Biochemist: The target is a subtilase-like protein from a flowering plant, possibly just one domain of it: MAQKGTSTVGAGDEEARVHIVYTQPPEEEPEAYHVRTLTSVLGSEEAAREALIYSYSAAANGFSAKLTPKQVVDISNQPGVLQVTPSQNLQLH

The starting binder is a nanobody: QVQLVESGGGLVQAGGSLRLSCAASGAGFSILIMTWFRQAPGKEREFVAAVTWEIGKTTYLPSVKGRFTISRDNAKNTVYLQMSSLKPEDTAVYYCGGLVLTPSSGGYPEAYWGQGTQVTVSS

Modelled complex:
């Protein structure tokens, strides 16, 4: 048995990458809503603030954050989240 | 730099229709999402509709769903808002907003705004 440690299923799947999270318009301060939404997935406000990159409220409702693939699934299930898009799929044309 | 310019506003009778346009221009950019919002005098800005650029997924303010249609023309970098069955409460300045990726953004999209176009619906 070569290795008995935890299989790192999709080793790249654990890597946090930038995603754009589109949300419904919030009824509270936009950044507070974004941090709260991230906190519910990341487990602490400190982790949420470290992952949060930008809060968007003027031209769109949403935020950008560094998320692992598992966290993307979890945040996609949060109330008010409409769509999650990886930033890497957004190429300059 | 990216500029967003709205057009197509005007005065229309209740039950009428208008089509708003918002064209994005600039050097070397990719649009991620385009949004229409509106602001009536004395009120806060209100989300109206959004469309994701690559996939074309749309969302709408519930009160306009079924009456307004957001669409885009990727070749012209232009988003449209087709407004039908207009009501006096739709009177507002309509603003185009977008999240746009540029070479200088460092891989993070930035927000851009248009200057707005007035829509007035008379009863």
């Amino acid at each position: 048995m070569a290795q008995k440690g935890t299989s790192t299923v999709g080793a790249g799947d654990e890597e946090a990458r930038v995603h754009i999270v589109y949300t419904q318009p919030p009824e509270e301060e936009p950044e507070a809503y974004h941090v709260r939404t991230l906190t519910s997935v990341l487990g602490s406000e400190e982790a949420a603030r470290e992952a949060l990159i930008y809060s968007y409220s003027a031209a769109a409702n949403g935020f950008s954050a560094k998320l692992t693939p598992k966290q993307v699934v979890d945040i996609s299930n949060q109330p008010g989240v409409l769509q999650v898009t990886p930033s890497q799929n957004l190429q300059l044309h | 730099q990216v500029q967003l310019v709205e057009s197509g506003g005007g005065l229309v009778q209740a039950g009428g229709s208008l089509r708003l346009s918002c064209a994005a221009s600039g050097a070397g950019f990719s649009i991620l999402i385009m949004t229409w919002f509106r602001q009536a005098p004395g009120k806060e800005r209100e989300f109206v509709a959004a469309v994701t650029w690559e996939i074309g997924k749309t969302t709408y303010l519930p009160s306009v769903k079924g009456r307004f249609t957001i669409s885009r023309d990727n070749a012209k970098n232009t988003v449209y808002l087709q407004m039908s069955s207009l009501k006096p409460e739709d009177t507002a300045v309509y603003y185009c907003g977008g999240l746009v990726l540029t070479p200088s953004s460092g891989g993070y999209p930035e927000a851009y705004w248009g200057q707005g176009t007035q829509v007035t619906v008379s009863s």

Structural biologist: The target site combines strand residues, including I20, Y22, Y56, L82 and Q83, with loops at Q24–P25, S57–N61 and L90–H93. Numbering runs sequentially along each chain, with no antibody scheme. Every structure is computed, and every verdict on binding is a prediction drawn from a modelled interface, not a measurement.

Biochemist: With the starting design as the template, does binding survive G97->Q in CDR3 intact?

Structural biologist: The template has no reliable pose, so G97 has no assignable contacts. Predicted binding weakens. The design remains unplaced too, leaving no structural explanation.

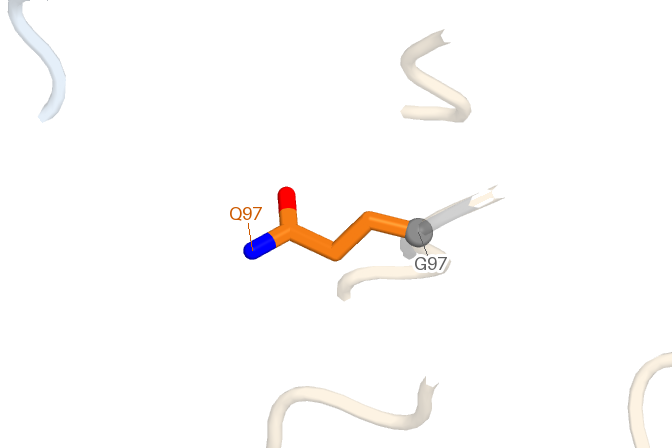
G97->Q, with the old binder laid onto the new pose and no target residue in range; close-ups show old side chains gray, new ones orange and target residues blue. Each close-up shows one of several predicted models, with close polar atoms joined by dashes; the text goes by what most predictions agree on, which may be fewer bonds.

Biochemist: Could E110->D, also in CDR3, give a tighter predicted hold?

Structural biologist: E110 likewise has no known partner. The predicted hold stays similar, and the shorter acid finds no lasting contact. The template stands.

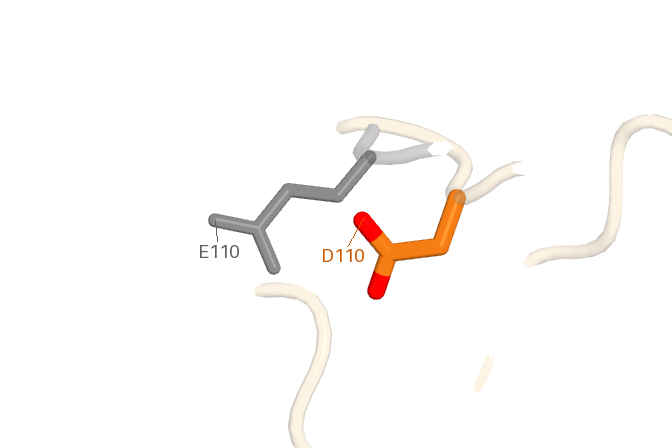
E110->D, with no target residue close enough to draw.

Biochemist: Does T52->L/L101->R, in CDR2 and CDR3, improve recognition?

Structural biologist: Neither old residue can be placed against the target. Predicted recognition worsens, and the pose is still too uncertain to say why.

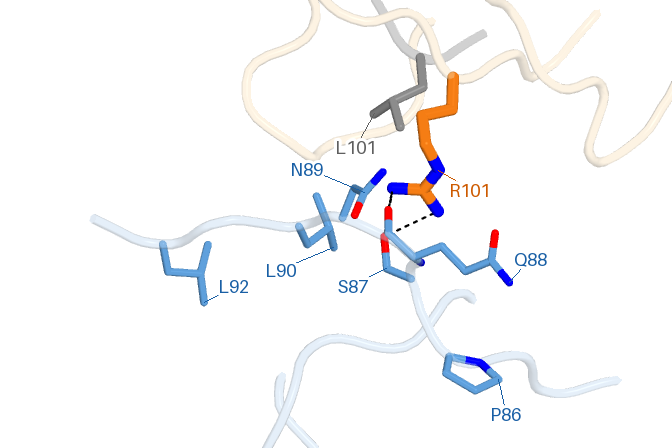
L101->R near target residues P86 to L90 and L92.

Biochemist: Give me a call on T52->L alone: keep, cut, or indifferent?

Structural biologist: Cut; modelled binding worsens, again without a trustworthy pose. Replacing this small polar residue with leucine is unfavorable by itself, so we can't blame the previous result on arginine.

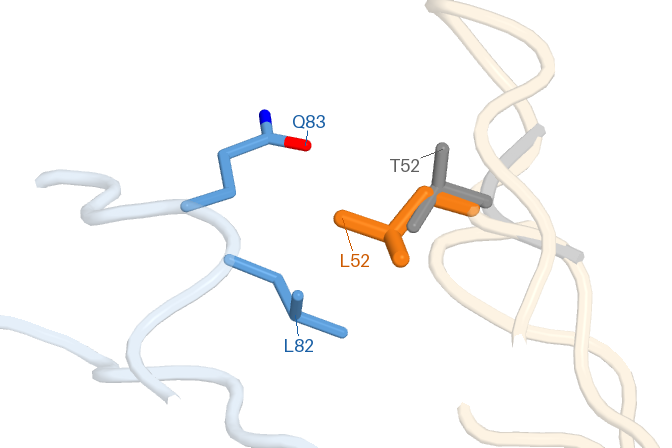
T52->L near target L82 and Q83, with the old binder laid onto the new pose.

Biochemist: Hypothetically, would I33->Y/K57->R, in CDR1 and CDR2, make binding worse or better?

Structural biologist: Neither starts with defined contacts. The prediction is better, and this becomes the template. A credible pose appears: Y33 rests against target Y22 and A60, while R57 hydrogen-bonds to the backbone of target L82. An aromatic ring and a long hydrogen-bond donor plausibly anchor the loops, but their contributions aren't separable.

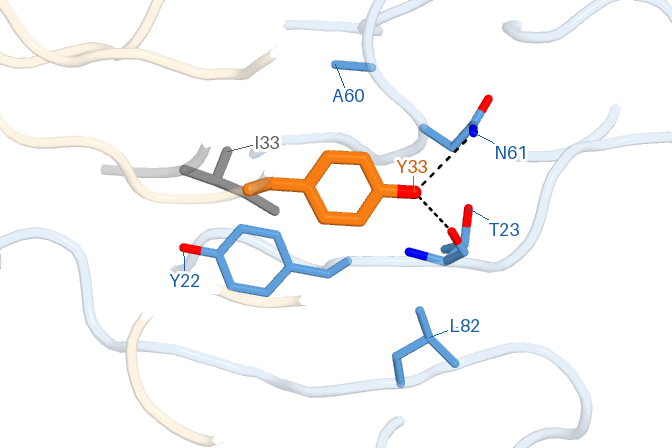
I33->Y among target Y22, T23, A60, N61 and L82.

Biochemist: Is the CDR1 design S30->T/L32->M/Y33->V predicted to bind more tightly than the template?

Structural biologist: S30 hydrogen-bonds to the target's Q91 backbone, L32 lies against target Y22 and L90, and Y33 against target Y22 and A60. Predicted binding is weaker, and the pose becomes unreliable. Valine may be too short to replace the ring, though any of these edits could be responsible.

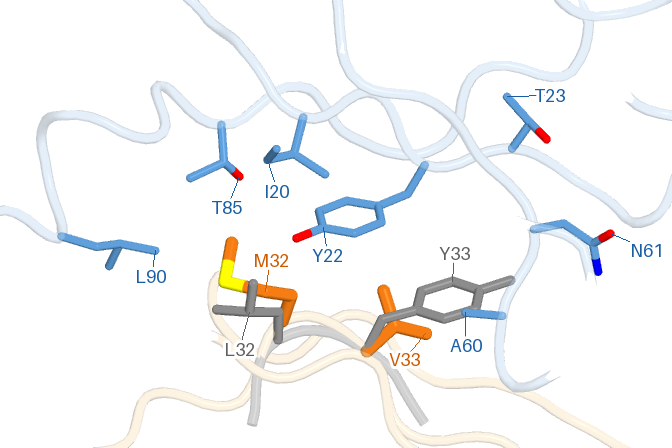
Y33->V and L32->M near target I20, Y22, A60 and L90.

Biochemist: Does binding survive I55->L in CDR2 intact?

Structural biologist: I55 leans on target Q83. Yes, binding survives and is predicted to improve, so we carry the edit forward. Leucine keeps that contact, and neighboring binder E54 gains a hydrogen bond to the same glutamine. Moving the side-chain branch away from the backbone may let the loop settle better.

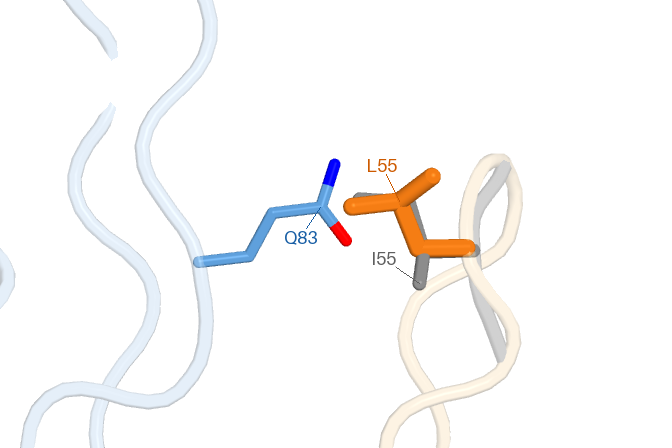
I55->L beside target Q83.

Biochemist: Could R57->M/G98->V tighten the modelled hold?

Structural biologist: R57 bonds to the target's L82 backbone, and G98 in CDR3 makes a main-chain hydrogen bond with target A59. The model gives a looser hold and no dependable pose. Methionine lacks arginine's donors, and valine could crowd a close backbone approach; either might explain it.

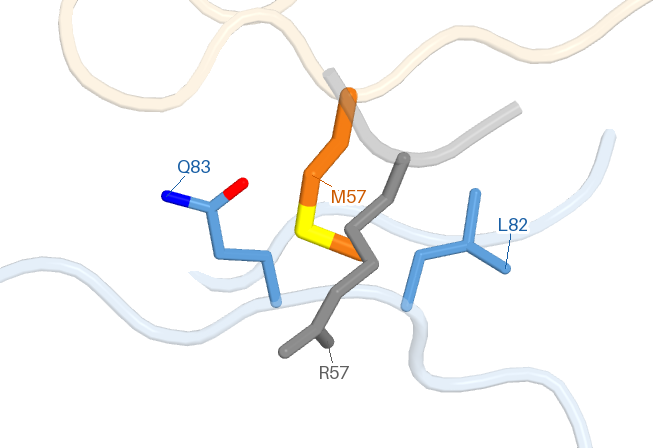
R57->M near target L82 and Q83.

Biochemist: Does L99->F in CDR3 confer improved recognition?

Structural biologist: L99 nestles among target Y22, Y56 and A60. Predicted recognition worsens. Phenylalanine keeps those partners and binder F37 reaches target A58, but binder Y108 loses target I53. The larger ring probably disturbs the surrounding fit.

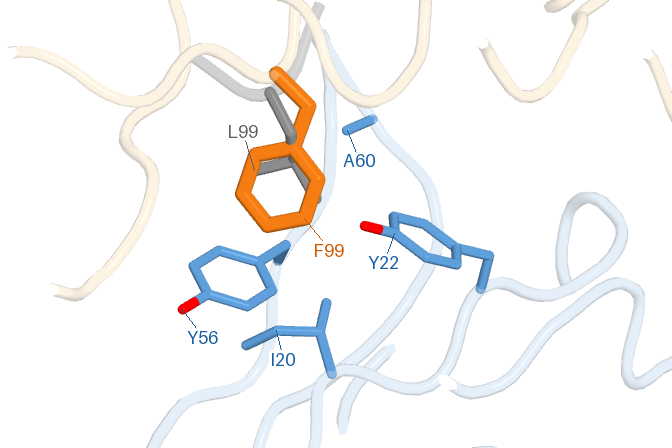
L99->F among target I20, Y22, Y56 and A60.

Biochemist: Keep, cut, or indifferent on G28->F in CDR1?

Structural biologist: G28 only grazes target L92. Cut; computed binding worsens. The ring finds no stable partner. Binder T35 and F37 gain packing on target A59 and A58, but binder L32, E54 and L101 lose contacts with target L90, Q83 and L92, respectively. The bulk seems to shift the binder unprofitably.

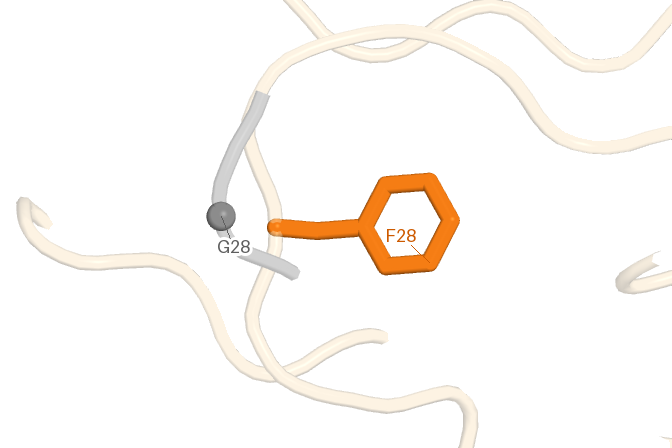
G28->F, with the old binder laid onto the new pose and no target residue in range.

Biochemist: Would Y108->L in CDR3 make binding worse or better?

Structural biologist: Y108 sits against target I53 and Y54. Better, by prediction, and the edit joins the template. Leucine lightly brushes a wider, largely hydrophobic patch that includes target V18, I20, I53, Y54 and Y56. A smaller nonpolar group may fit there more easily, though such faint contacts don't fully explain the gain.

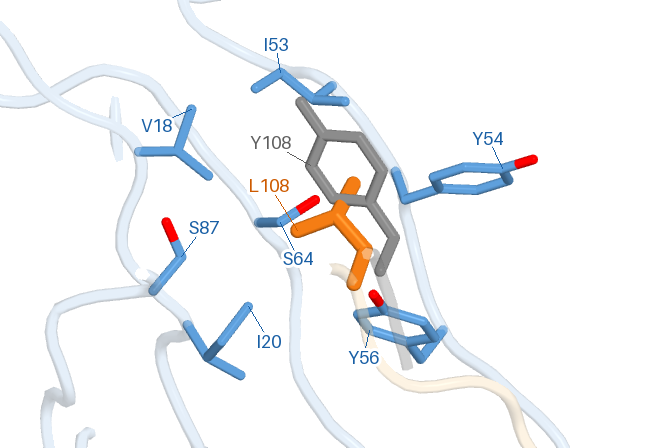
Y108->L near target V18, I20, I53, Y54 and Y56.

Biochemist: Is the L32->I design predicted to bind more tightly than the template?

Structural biologist: L32 contacts target Y22 and L90. No, predicted binding is weaker. Isoleucine keeps both, and binder L101 and P109 gain contacts with target Q91 and L90, but binder Y33 loses a hydrogen bond to target N61. The different shape may nudge CDR1 out of position.

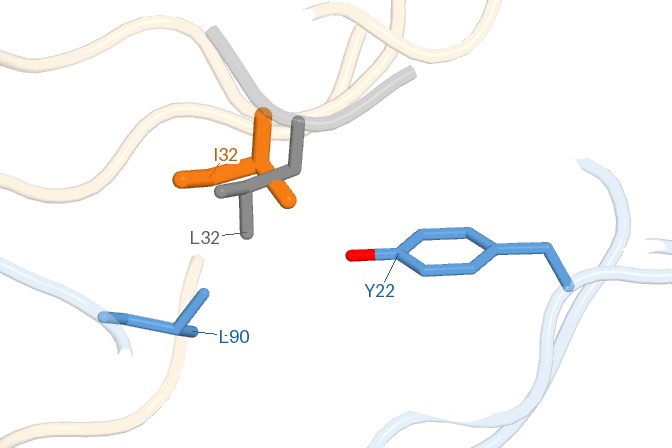
L32->I beside target Y22 and L90.

Biochemist: Does binding survive L99->D intact?

Structural biologist: L99 occupies the space by target Y22, Y56 and A60. No, predicted binding weakens sharply, and the pose is no longer credible. Burying a charge there would be costly. Together with the phenylalanine result, this suggests the spot wants a nonpolar group of leucine's size.

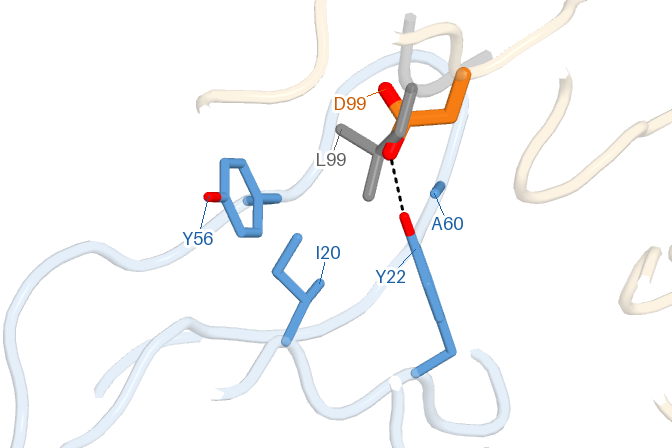
L99->D among target I20, Y22, Y56 and A60.

Biochemist: Could L32->W give a tighter computed hold?

Structural biologist: Again we start from leucine against target Y22 and L90. The predicted hold stays similar, so the template keeps leucine. Tryptophan lies instead on target I20, T85, S87 and Q88. Binder S30 loses its bond to target Q91, binder T35 trades its bond to target A59 for packing, and binder Y33 switches its bond to the target's N61 backbone. Gains and losses seem to cancel.

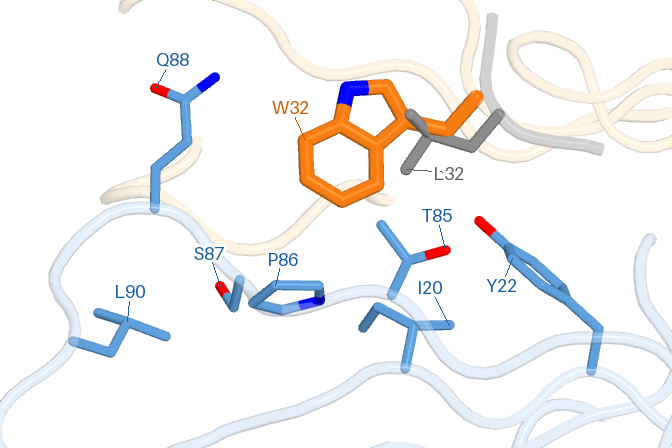
L32->W near target I20, Y22, T85, S87, Q88 and L90.

Biochemist: Does E110->D improve recognition on the current template?

Structural biologist: E110 has no persistent target contact. Yes, predicted recognition improves, and we carry the edit forward. Aspartate just skims target Y56, which hardly explains the gain. The edit was neutral in the starting design, so its value may depend on the rest of the binder being seated.

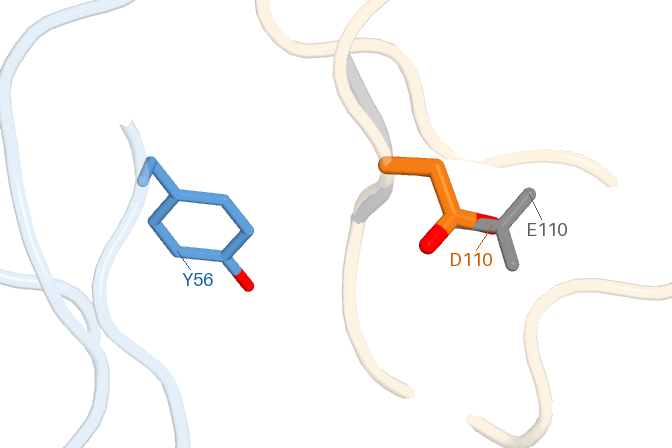
E110->D near target Y56.

Biochemist: What's your call on L32->W, now with D110 present?

Structural biologist: L32 still meets target Y22 and L90. Cut; modelled binding worsens. Tryptophan again moves to target I20, T85, S87 and Q88. Binder T35 and L108 gain packing, but binder S30 loses its bonds to the target's Q91 and H93 backbone, and binder Y33 its bond to the target's T23 backbone. As with isoleucine, replacing leucine seems to disturb CDR1's hydrogen bonds.

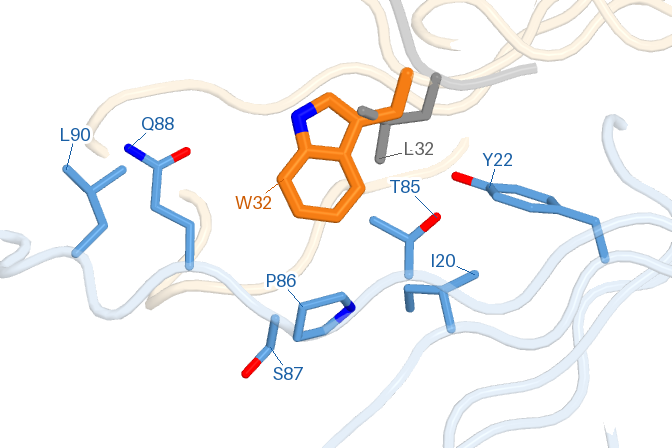
L32->W with target I20, Y22, T85 to Q88 and L90.

Biochemist: Hypothetically, would G28->S/P103->E/P109->D be worse or better?

Structural biologist: G28 grazes target L92 and H93. In CDR3, P103 rests on target L92, while P109 touches target I20 and bonds through its backbone to target Y56. The prediction is better, making this the template. S28 and E103 keep their predecessors' contacts; D109 has no steady partner. Binder L108 now packs against target I20 and Y56, and binder R57 against target L82. Binder Y33 and G98 lose their bonds to target N61 and A59, and binder L99 leaves target Y22. Removing prolines may let CDR3 resettle, but no single edit can take the credit.

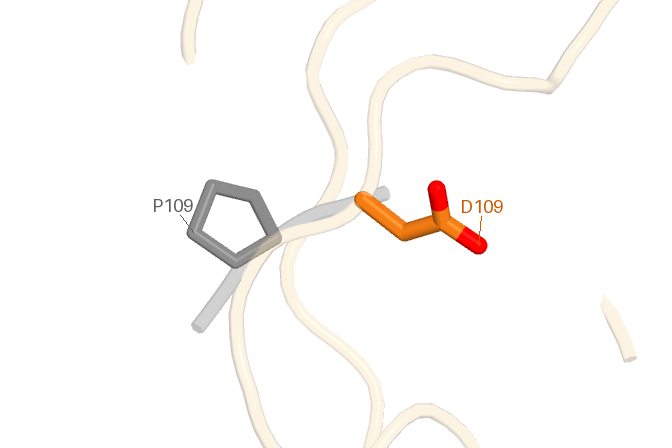
P109->D, with the old binder laid onto the new pose and no target residue in range.

Biochemist: Which design is best overall?

Structural biologist: That one, with a confidently modelled interface and far better predicted binding than the start. It carries G28->S/I33->Y/I55->L/K57->R/P103->E/Y108->L/P109->D/E110->D: QVQLVESGGGLVQAGGSLRLSCAASGASFSILYMTWFRQAPGKEREFVAAVTWELGRTTYLPSVKGRFTISRDNAKNTVYLQMSSLKPEDTAVYYCGGLVLTESSGGLDDAYWGQGTQVTVSS

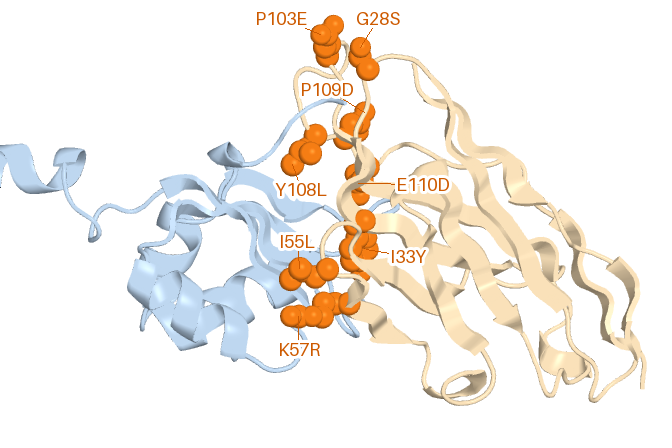
The final complex, with the target pale blue, the binder pale orange and side chains that differ from the start as orange spheres.

Biochemist: So what does this target want from a binder?

Structural biologist: The predictions favor well-fitted hydrophobic side chains. Binder L32 and Y33 cover target Y22, L99 and L108 meet target Y56, and L101 lies along target L90–L92. Framework F37 and W113 back onto the target's A58–A59 stretch, and F47 onto target P25.

They also favor polar groups that reach the target's backbone: binder S30 to Q91 and H93, Y33 to T23, T35 to A59, and R57 to L82. In the final model, the short acid at binder 110 bonds along the target's S57–A60 backbone. Target Q83 takes hydrogen bonds from binder T52 and E54, with binder L55 alongside.

In the binder, the predictions argue against charge or an aromatic ring at 99, bulk at 28, isoleucine or tryptophan at 32 and, on the unposed starting design, leucine at 52 or glutamine at 97. Added packing tends not to pay when it displaces existing contacts.